# Reshaping a nanobody against a DUF3782 protein

The surface covered by this nanobody was a stretch of β-strands flanked by a helix and a loop, with acidic side chains scattered among aromatic ones. It belonged to a DUF3782 domain-containing protein from Armatimonadetes bacterium CG07_land_8_20_14_0_80_40_9. All structures here were computed, so every effect on binding is a prediction rather than a measurement.

Target sequence: MAKSDLTTEVERLKKEFYQGMAELRESQKETGKRVRDLTDGWGKFVEGTVAPCIPKLFKKVGINVDFTAQNVEKTKDGEETEIDVLCTGKSKEGDIVIAVEVKTTLDESKVNDWMKRLKDFYKFFDEYKNYSLIGVIGGMKLSKGVVRFAEGKGLYVLTPSGDAVKLANKPKFKPRIWQ

Starting nanobody: EVQLQASGGGLVQAGGSLRLSCAASGRIFSNAIMAWFRQAPGKEREFVTAIVLSSGIRSYTDSVKGRFTISRDNAKNTVYLEMNSLKPEDTAVYYCATKEPAETYDVRTLDPYTYWGQGTQVTVSS

The predicted pose of the binder on its target:
Amino acid sequence: MAKSDLTTEVERLKKEFYQGMAELRESQKETGKRVRDLTDGWGKFVEGTVAPCIPKLFKKVGINVDFTAQNVEKTKDGEETEIDVLCTGKSKEGDIVIAVEVKTTLDESKVNDWMKRLKDFYKFFDEYKNYSLIGVIGGMKLSKGVVRFAEGKGLYVLTPSGDAVKLANKPKFKPRIWQ
Amino acid sequence: EVQLQASGGGLVQAGGSLRLSCAASGRIFSNAIMAWFRQAPGKEREFVTAIVLSSGIRSYTDSVKGRFTISRDNAKNTVYLEMNSLKPEDTAVYYCATKEPAETYDVRTLDPYTYWGQGTQVTVSS
């Protein structure tokens, strides 16, 4: 066994690895710029299109929205939560709070992440303890499989429709009511 | 009747910070919403941020998210706007406004806000 030859080979592999990591990091910087640009435009789309559509969409399912806010933050016991759009309203069955999360591309992982945050909703928003919580998730890009997945979790699903958004759920969909 | 006094504006370099105050006098409902709007020269007045006084729920326009923080001191009926990482495009007159609890509304629209302050100028140089 040539110990100096093995050490030299290890150093060469390290060099190639770090060079490869540097190239990957540079490619990620360029991708990060493009993602930031899309996110800036997406934020304006959420603010200008998604949030204003929520009252109209949910009136069709029997909910009269009386409060809408976007980029919502709440701090409780040193922890912070964020919600893209938060609404309150009333149905014939009582007071409703609606929490909305919107992604540029929606997949099952993002649906599951949203489900976890919805389970913690009342930890931050205990003022809504007597409100029924309904979860909503949306995406600019999503497959029919992802729509069915989110729907199976009891979520309303938003999808683009012209220069607005629509509910992509089946006509007789019944949302999960969170506690 | 409510009167609002906005203050704390000034001239700062890009990347700098400012703190605005909005003191309210008169009858303020505990669940009122206090907000900041801004108007740049030649542009429409636009929503910046709001806070629900009773719950501490905060809302921000996308362009200031992560840079601006609204807070409240209910004992003084005052809200504050901490403005960090300021950019030239933040240059505007900043108005505070308040809305009493009422009918359906969106925190971003001007129509629900009943009382308005005079405004304070924020200028961010490059």
């Amino acid at each position: 066994m040539a110990k100096s030859d093995l050490t030299t080979e290890v150093e060469r592999l390290k060099k190639e690895f770090y060079q490869g990591m540097a190239e990957l990091r540079e490619s990620q910087k360029e991708t990060g710029k493009r993602v930031r640009d899309l996110t800036d435009g997406w934020g304006k789309f959420v603010e200008g299109t998604v949030a204003p559509c929520i009252p109209k969409l949910f009136k069709k399912v029997g909910i009269n929205v009386d409060f809408t806010a976007q980029n919502v933050e709440k701090t409780k016991d040193g922890e912070e939560t964020e919600i893209d759009v938060l609404c309150t309203g009333k149905s014939k069955e009582g007071d409703i709070v609606i929490a909305v999360e919107v992604k540029t591309t929606l997949d099952e992982s993002k649906v599951n992440d949203w489900m976890k945050r919805l389970k913690d909703f009342y930890k931050f928003f205990d003022e809504y303890k007597n409100y029924s919580l309904i979860g909503v998730i949306g995406g600019m890009k999503l497959s029919k499989g992802v729509v069915r997945f989110a729907e199976g979790k009891g979520l309303y699903v938003l999808t683009p429709s012209g220069d607005a958004v629509k509910l992509a759920n089946k006509p007789k969909f019944k949302p999960r009511i969170w506690q | 009747e409510v009167q609002l006094q906005a203050s704390g504006g000034g001239l700062v370099q890009a990347g700098g910070s400012l703190r605005l105050s909005c003191a309210a006098s008169g009858r303020i409902f505990s669940n009122a919403i206090m907000a900041w709007f801004r108007q740049a020269p030649g542009k429409e007045r636009e929503f910046v941020t709001a806070i629900v006084l009773s719950s501490g729920i905060r809302s921000y326009t996308d362009s200031v998210k992560g840079r601006f923080t609204i807070s409240r001191d209910n004992a003084k009926n005052t809200v504050y706007l901490e403005m960090n990482s300021l950019k030239p495009e933040d240059t505007a007159v900043y108005y505070c406004a308040t809305k009493e609890p009422a009918e359906t509304y969106d925190v971003r629209t001007l129509d629900p806000y009943t009382y308005w302050g005079q405004g304070t100028q924020v200028t961010v140089s490059s």

Numbering runs sequentially along each chain, without an antibody scheme. At the start, the binder's CDR2 loop and adjoining framework lay along target residues Gln70 to Thr75, while CDR3 paired its backbone with target Asp66 and Thr68. Each design was made from, and compared with, the best one so far, called the parent.

## 1. Ser55→Val, Ser59→Trp and Tyr105→Arg

Together, Ser55→Val, Ser59→Trp and Tyr105→Arg were predicted to impair binding severely. In the parent, Ser55 rested against target Glu127, Ser59 hydrogen-bonded to the backbone of target Gln70, and Tyr105 paired its backbone with target Asp66 and Thr68. The variant could not be placed reliably, leaving its contacts unknown. Tryptophan may have been too bulky for a serine's site, but no replacement was tested alone.

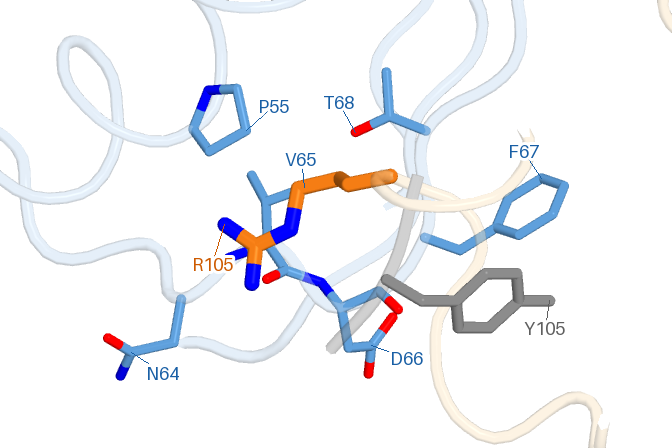
Tyr105→Arg laid onto the parent's pose near target Asp66, Phe67 and Thr68, with the old side chain gray, the new one orange and target residues blue. The close-ups each come from a single predicted structure, whose polar contacts are dashed; the discussion ignores those that don't recur across predictions.

## 2. Tyr105→Leu, Asp106→Ser and Val107→Ile

Predicted affinity decreased sharply with Tyr105→Leu, Asp106→Ser and Val107→Ile. The parent's Val107 sat against target Phe67 and Ala69 and, like Tyr105, bonded to the backbone of target Thr68, which binder Asp106 only grazed. No dependable pose emerged for the variant. Changing three consecutive side chains may have disturbed the backbone pairing, and the starting design remained the parent.

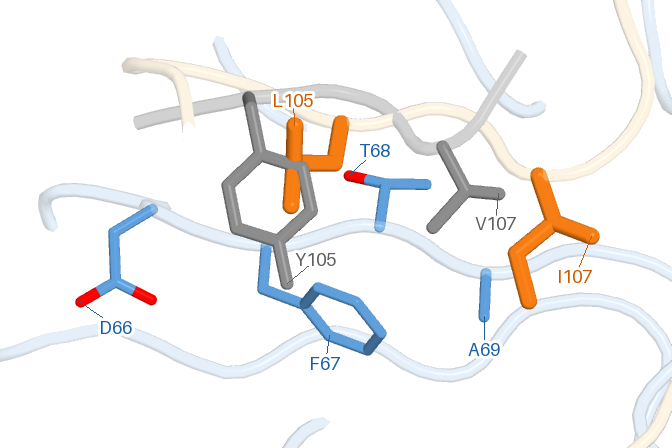
Tyr105→Leu and Val107→Ile beside target Asp66, Phe67, Thr68 and Ala69.

## 3. Ser55→His and Ser59→Met

The design carrying Ser55→His and Ser59→Met was much less likely to bind, by the model. Larger residues replaced the serines that had met target Glu127 and Gln70, and the binder's position again became uncertain. As in design 1, limited room at one or both sites was a plausible cause.

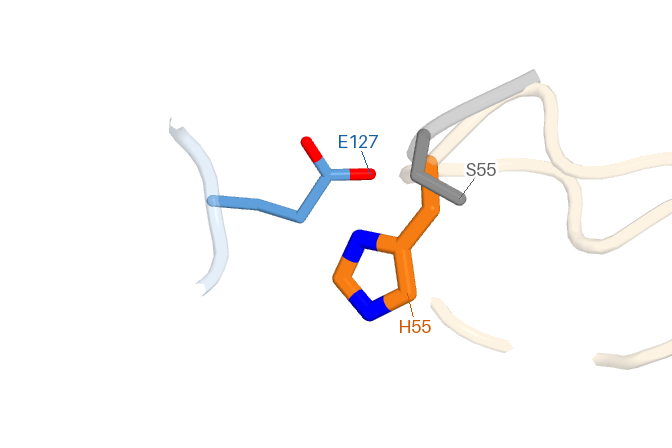
Ser55→His laid onto the parent's pose beside target Glu127.

## 4. Ile57→Val and Arg108→Tyr

With Ile57→Val and Arg108→Tyr, the modelled interface deteriorated. Valine, a carbon shorter than isoleucine, still touched target Lys74 and Phe125 but no longer reached Tyr128. Binder Tyr108 lay against target Thr68 and Gln70, giving up arginine's contact with target Pro52 and its hydrogen bond to the Glu47 backbone. Either loss could have mattered, and neither replacement was kept.

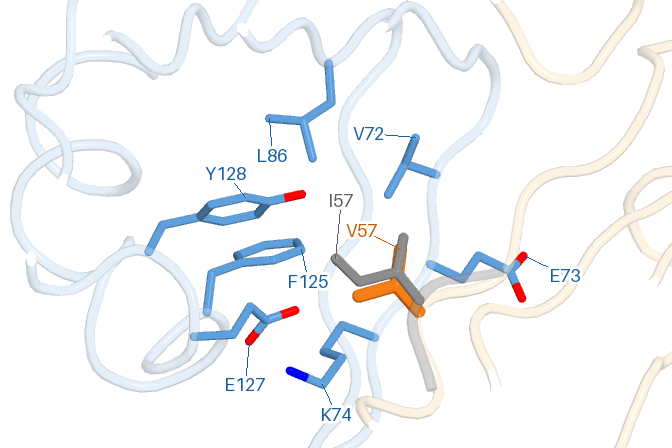
Ile57→Val among target Lys74, Leu86, Phe125 and Tyr128.

## 5. Arg108→Gln

On its own, Arg108→Gln was predicted to improve binding. Glutamine preserved the hydrogen bond to the backbone of target Glu47 and exchanged packing against target Pro52 and Gln70 for a hydrogen bond to Gln70. An amide can both donate and accept hydrogen bonds, which probably suited this polar site. This design became the parent.

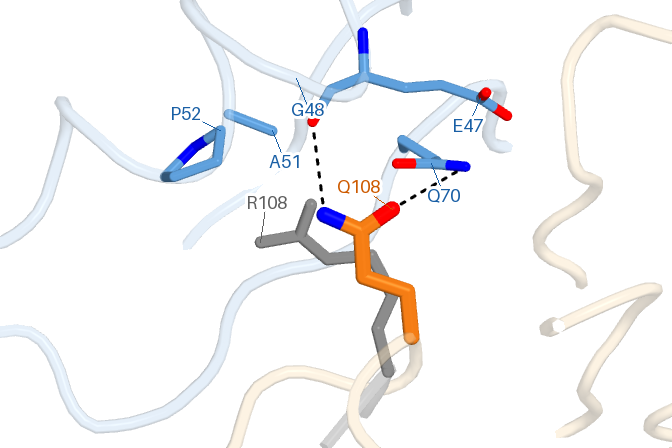
Arg108→Gln near target Glu47, Pro52 and Gln70.

## 6. Tyr105→Lys, Gln108→Arg and Pro112→Asp

Combining Tyr105→Lys, Gln108→Arg and Pro112→Asp increased predicted affinity. Binder Lys105 held target Thr68 through backbone hydrogen bonding, but lacked tyrosine's backbone bond to target Asp66 and its packing against Phe67. The restored Arg108 kept glutamine's hydrogen-bond partners, target Glu47 and Gln70, and also pressed against both. Binder Asp112, like the proline before it, made no lasting target contact. The gain could not be assigned to one replacement, and all three were carried forward.

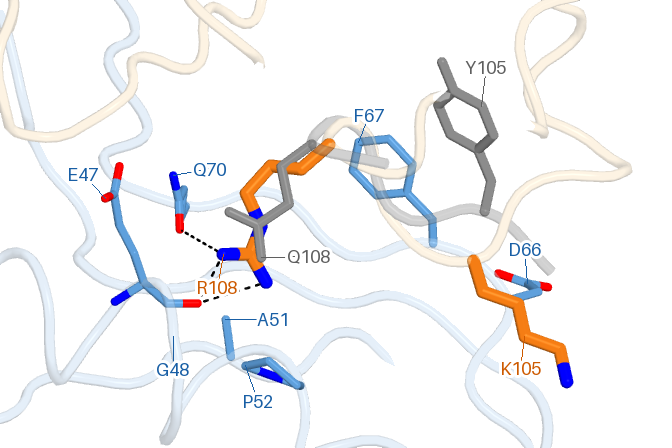
Gln108→Arg and Tyr105→Lys with target Glu47, Asp66, Phe67 and Gln70.

## 7. Lys105→Tyr and Asp106→Asn

Lys105→Tyr with Asp106→Asn made the nanobody less likely to bind, by the model. Tyrosine recovered the backbone bond to target Asp66 and the contact with Phe67, while asparagine leaned on target Thr68 as aspartate had. Binder Arg108 gained a salt bridge to target Glu47 but lost its hydrogen bond to Gln70. The added contacts did not make a better design, so design 6 remained the parent.

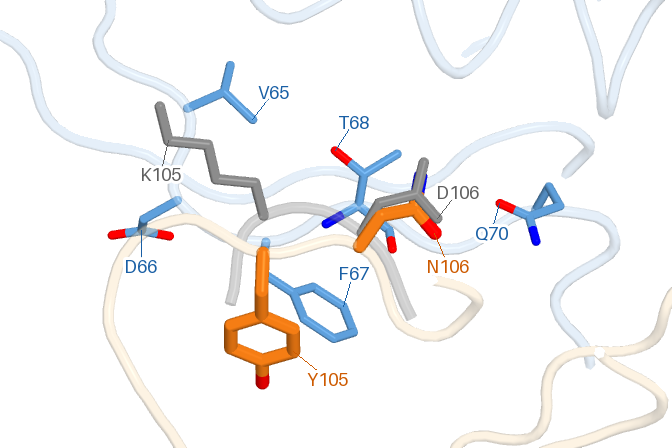
Lys105→Tyr and Asp106→Asn beside target Asp66, Phe67, Thr68 and Gln70.

## 8. Glu103→Asp, Lys105→Tyr and Asp106→Asn

When Glu103→Asp accompanied Lys105→Tyr and Asp106→Asn, the modelled interface deteriorated. Binder Asp103 brushed target Asp66, where glutamate had made no steady contact, and binder Tyr105 and Arg108 behaved as in design 7. This time Asn106 hydrogen-bonded to target Gln70, yet the combination still fell short of the parent.

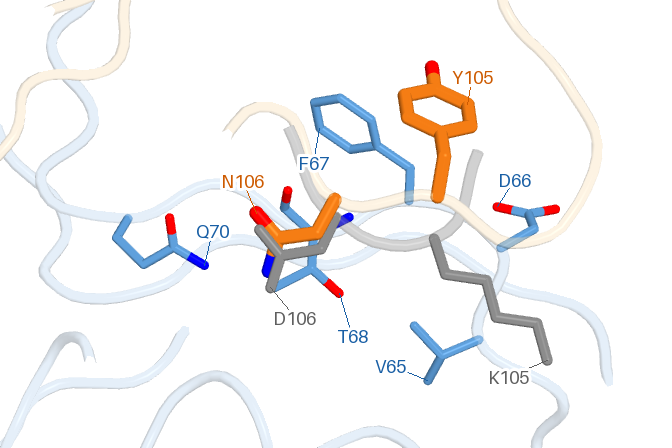
Lys105→Tyr and Asp106→Asn in design 8, near target Asp66, Thr68 and Gln70.

## 9. Ala102→Pro, Lys105→Tyr and Asp106→Asn

The set of Ala102→Pro, Lys105→Tyr and Asp106→Asn was predicted to impair binding. Proline just reached target Asp66, whereas alanine had no regular partner. Tyrosine again met target Asp66, Phe67 and Thr68, asparagine rested on Thr68, and binder Arg108 lost its bond to target Gln70. Designs 7 to 9 shared Tyr105 and Asn106, casting suspicion on that pair without separating its members.

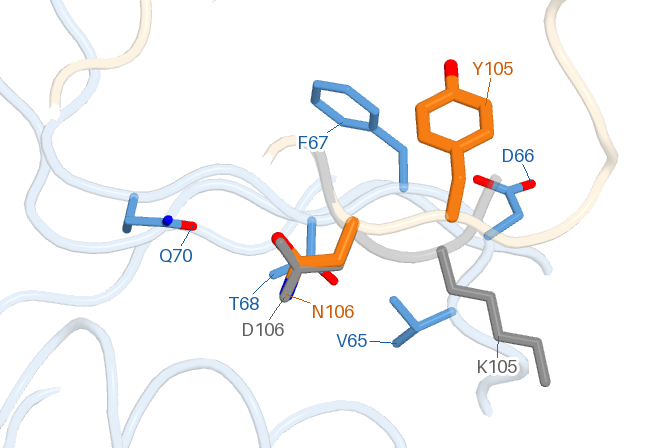
Lys105→Tyr and Asp106→Asn in design 9, near target Phe67, Thr68 and Gln70.

## 10. Gly56→Asp and Ile57→Val

After Gly56→Asp and Ile57→Val, predicted affinity decreased. Binder position 56 still only skimmed target Glu73 and Lys74, while valine kept target Phe125 but lost Lys74 and Tyr128. Binder Ser55 gained a backbone hydrogen bond with target Lys74, but binder Arg58 lost its salt bridges to target Glu73 and Glu80. Reduced packing and a new negative charge near those glutamates were both plausible causes. The parent was unchanged.

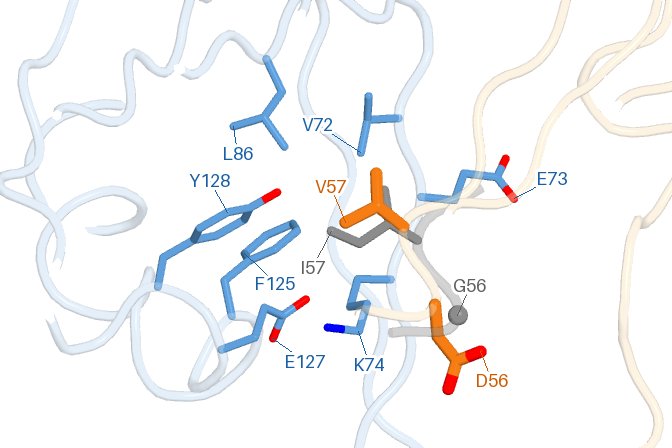
Ile57→Val and Gly56→Asp with target Glu73, Lys74, Phe125 and Tyr128.

## 11. Ala102→Pro and Asp106→Asn

With Ala102→Pro and Asp106→Asn, the modelled interface improved, and this design became the parent. Proline lightly touched target Asp66. Asparagine stayed against target Thr68 and hydrogen-bonded to Gln70, which binder Arg108 released. Proline may have stiffened the loop, or removing a negative charge may have suited the acidic surface.

Design 9 differed from this one only in having Tyr105, so lysine was the favored residue in this setting. Its positive charge may have complemented nearby target Asp66, although no salt bridge appeared.

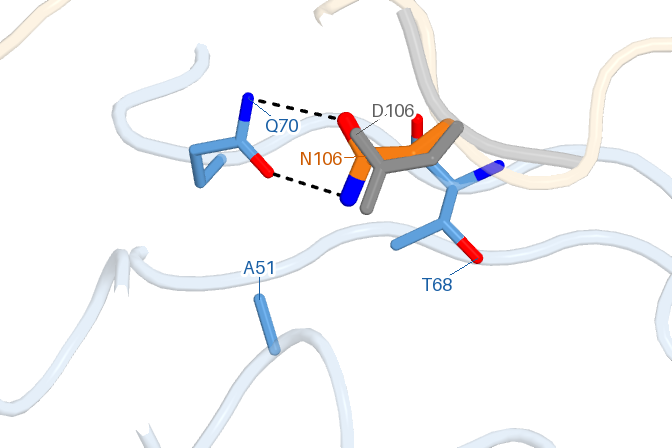
Asp106→Asn beside target Ala51, Thr68 and Gln70.

## 12. Val107→Thr

The single replacement Val107→Thr greatly decreased predicted affinity. Threonine retained the backbone pairing with target Thr68 and the contact with Phe67, but lost Ala69. Binder Lys105 and Asn106 lost hydrogen bonds to target Thr68 and Gln70, respectively, and binder Arg58 stopped packing against target Glu73. New contacts from binder Arg108 to target Glu47 and Gln70 did not compensate. Threonine is shaped like valine with a hydroxyl in place of a methyl, so this site probably needed a nonpolar group. Valine stayed.

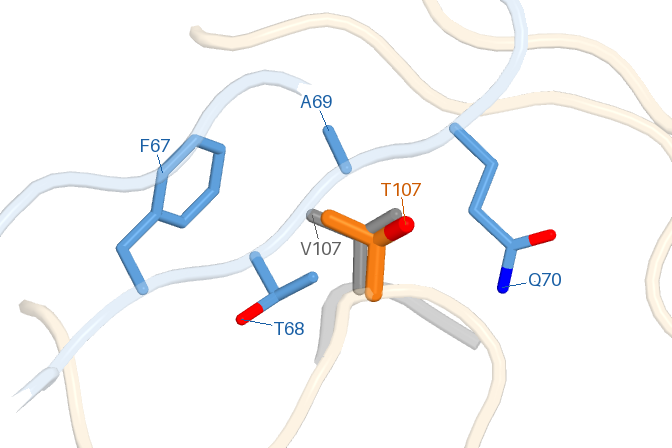
Val107→Thr against target Phe67, Thr68, Ala69 and Gln70.

## 13. Val52→Ile, Gly56→Met and Asn106→Ser

Val52→Ile, Gly56→Met and Asn106→Ser left the design far less likely to bind, by the model. Isoleucine met target Phe67 as valine had, and methionine, like glycine, hardly reached target Glu73 and Lys74. The shorter serine lost the hydrogen bond to target Gln70 and most contact with Thr68. Binder Ser55 gained a backbone bond with target Lys74, while binder Arg58 lost packing against target Glu73. Serine's losses were the most visible, but its effect was not isolated.

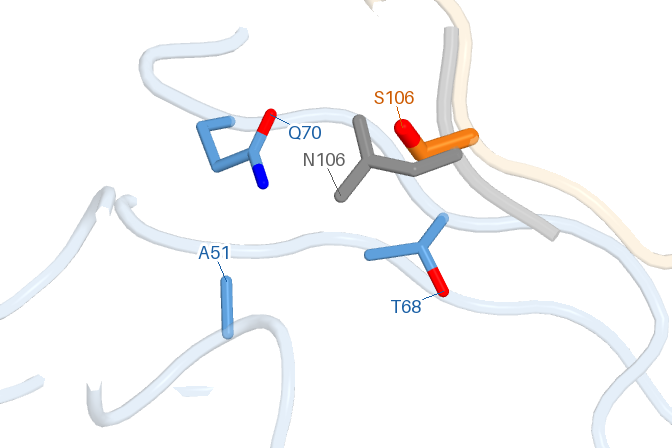
Asn106→Ser near target Ala51, Thr68 and Gln70.

## 14. Ser55→Pro and Ile57→Trp

Pairing Ser55→Pro with Ile57→Trp was predicted to impair binding greatly. In the parent, Ser55 touched target Glu127 and Ile57 nestled among target Leu86, Phe125 and Tyr128. The variant had no trustworthy placement. Proline may have distorted CDR2, or tryptophan may have overfilled the hydrophobic patch.

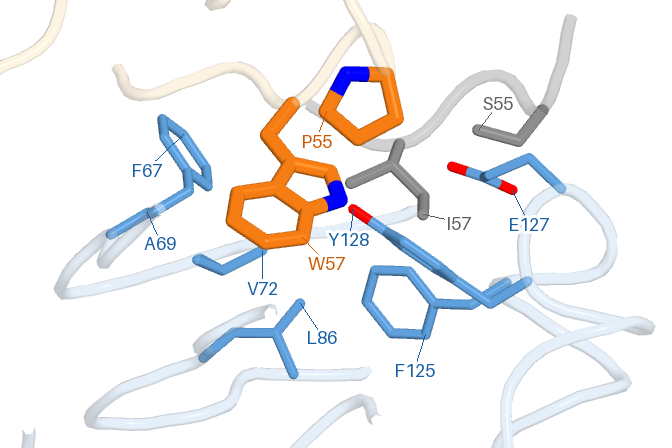
Ile57→Trp and Ser55→Pro with target Leu86, Phe125, Glu127 and Tyr128.

## 15. Ile33→Val

With Ile33→Val in CDR1, the modelled interface deteriorated, and isoleucine was retained. Both side chains made only glancing contact with target Phe67, so the local contacts did not explain the result. Binder Arg58 lost its packing against target Glu73, hinting at an indirect effect.

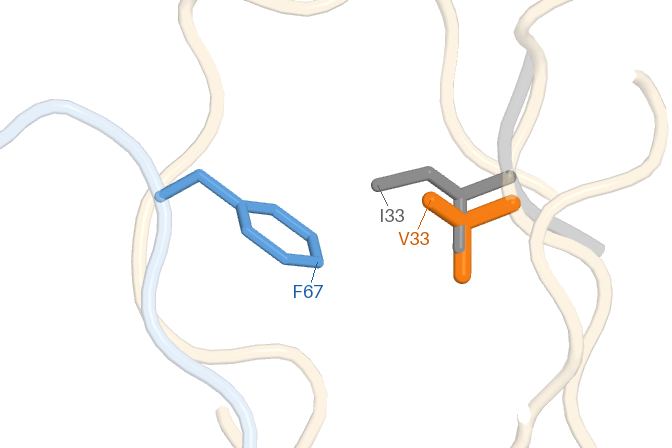
Ile33→Val beside target Phe67.

## The resulting design and what the target favored

Design 11 was the best overall, with a modelled interface that was confidently placed and much improved over the start. It carried Ala102→Pro, Tyr105→Lys, Asp106→Asn and Pro112→Asp, all in CDR3.

Final sequence: EVQLQASGGGLVQAGGSLRLSCAASGRIFSNAIMAWFRQAPGKEREFVTAIVLSSGIRSYTDSVKGRFTISRDNAKNTVYLEMNSLKPEDTAVYYCATKEPPETKNVRTLDDYTYWGQGTQVTVSS

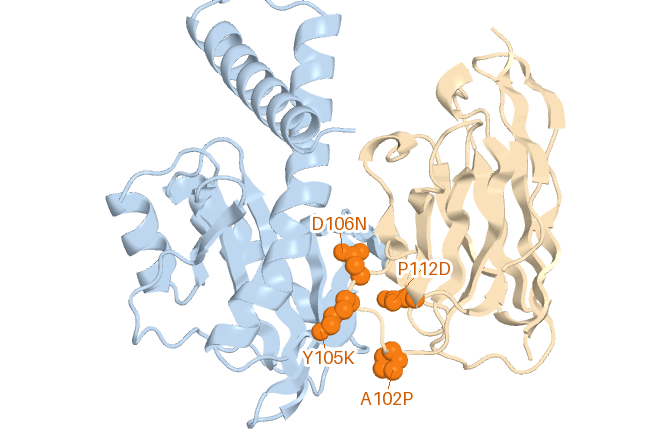
The final complex, with the target pale blue, the binder pale orange and side chains that differ from the start as orange spheres.

The predictions favored a binder that paired its backbone with the target, through Val107 to target Thr68, Tyr60 to target Asn71 and Arg58 to target Glu73. Positive side chains met the acidic surface, with Arg58 bridging to target Glu73 and Glu80 and framework Lys65 to target Glu82, though neither was ever replaced.

In CDR3, they favored nonpolar Val107 against target Phe67 and Ala69, and lysine over tyrosine at 105. The best combination also offered Asn106 to target Gln70, alongside Pro102, and a hydrogen-bond donor at 108, arginine or glutamine, could reach the backbone of target Glu47. Elsewhere, they favored keeping Ile33, a medium-sized hydrophobic Ile57 against target Phe125 and Tyr128, and small residues at 55, 56 and 59.

The clearest things to avoid, by the model, were polar threonine at 107, tyrosine at 105 and the shorter valine at 33. Added bulk or negative charge in CDR2 also fared poorly in the predictions, though only ever as part of combined replacements.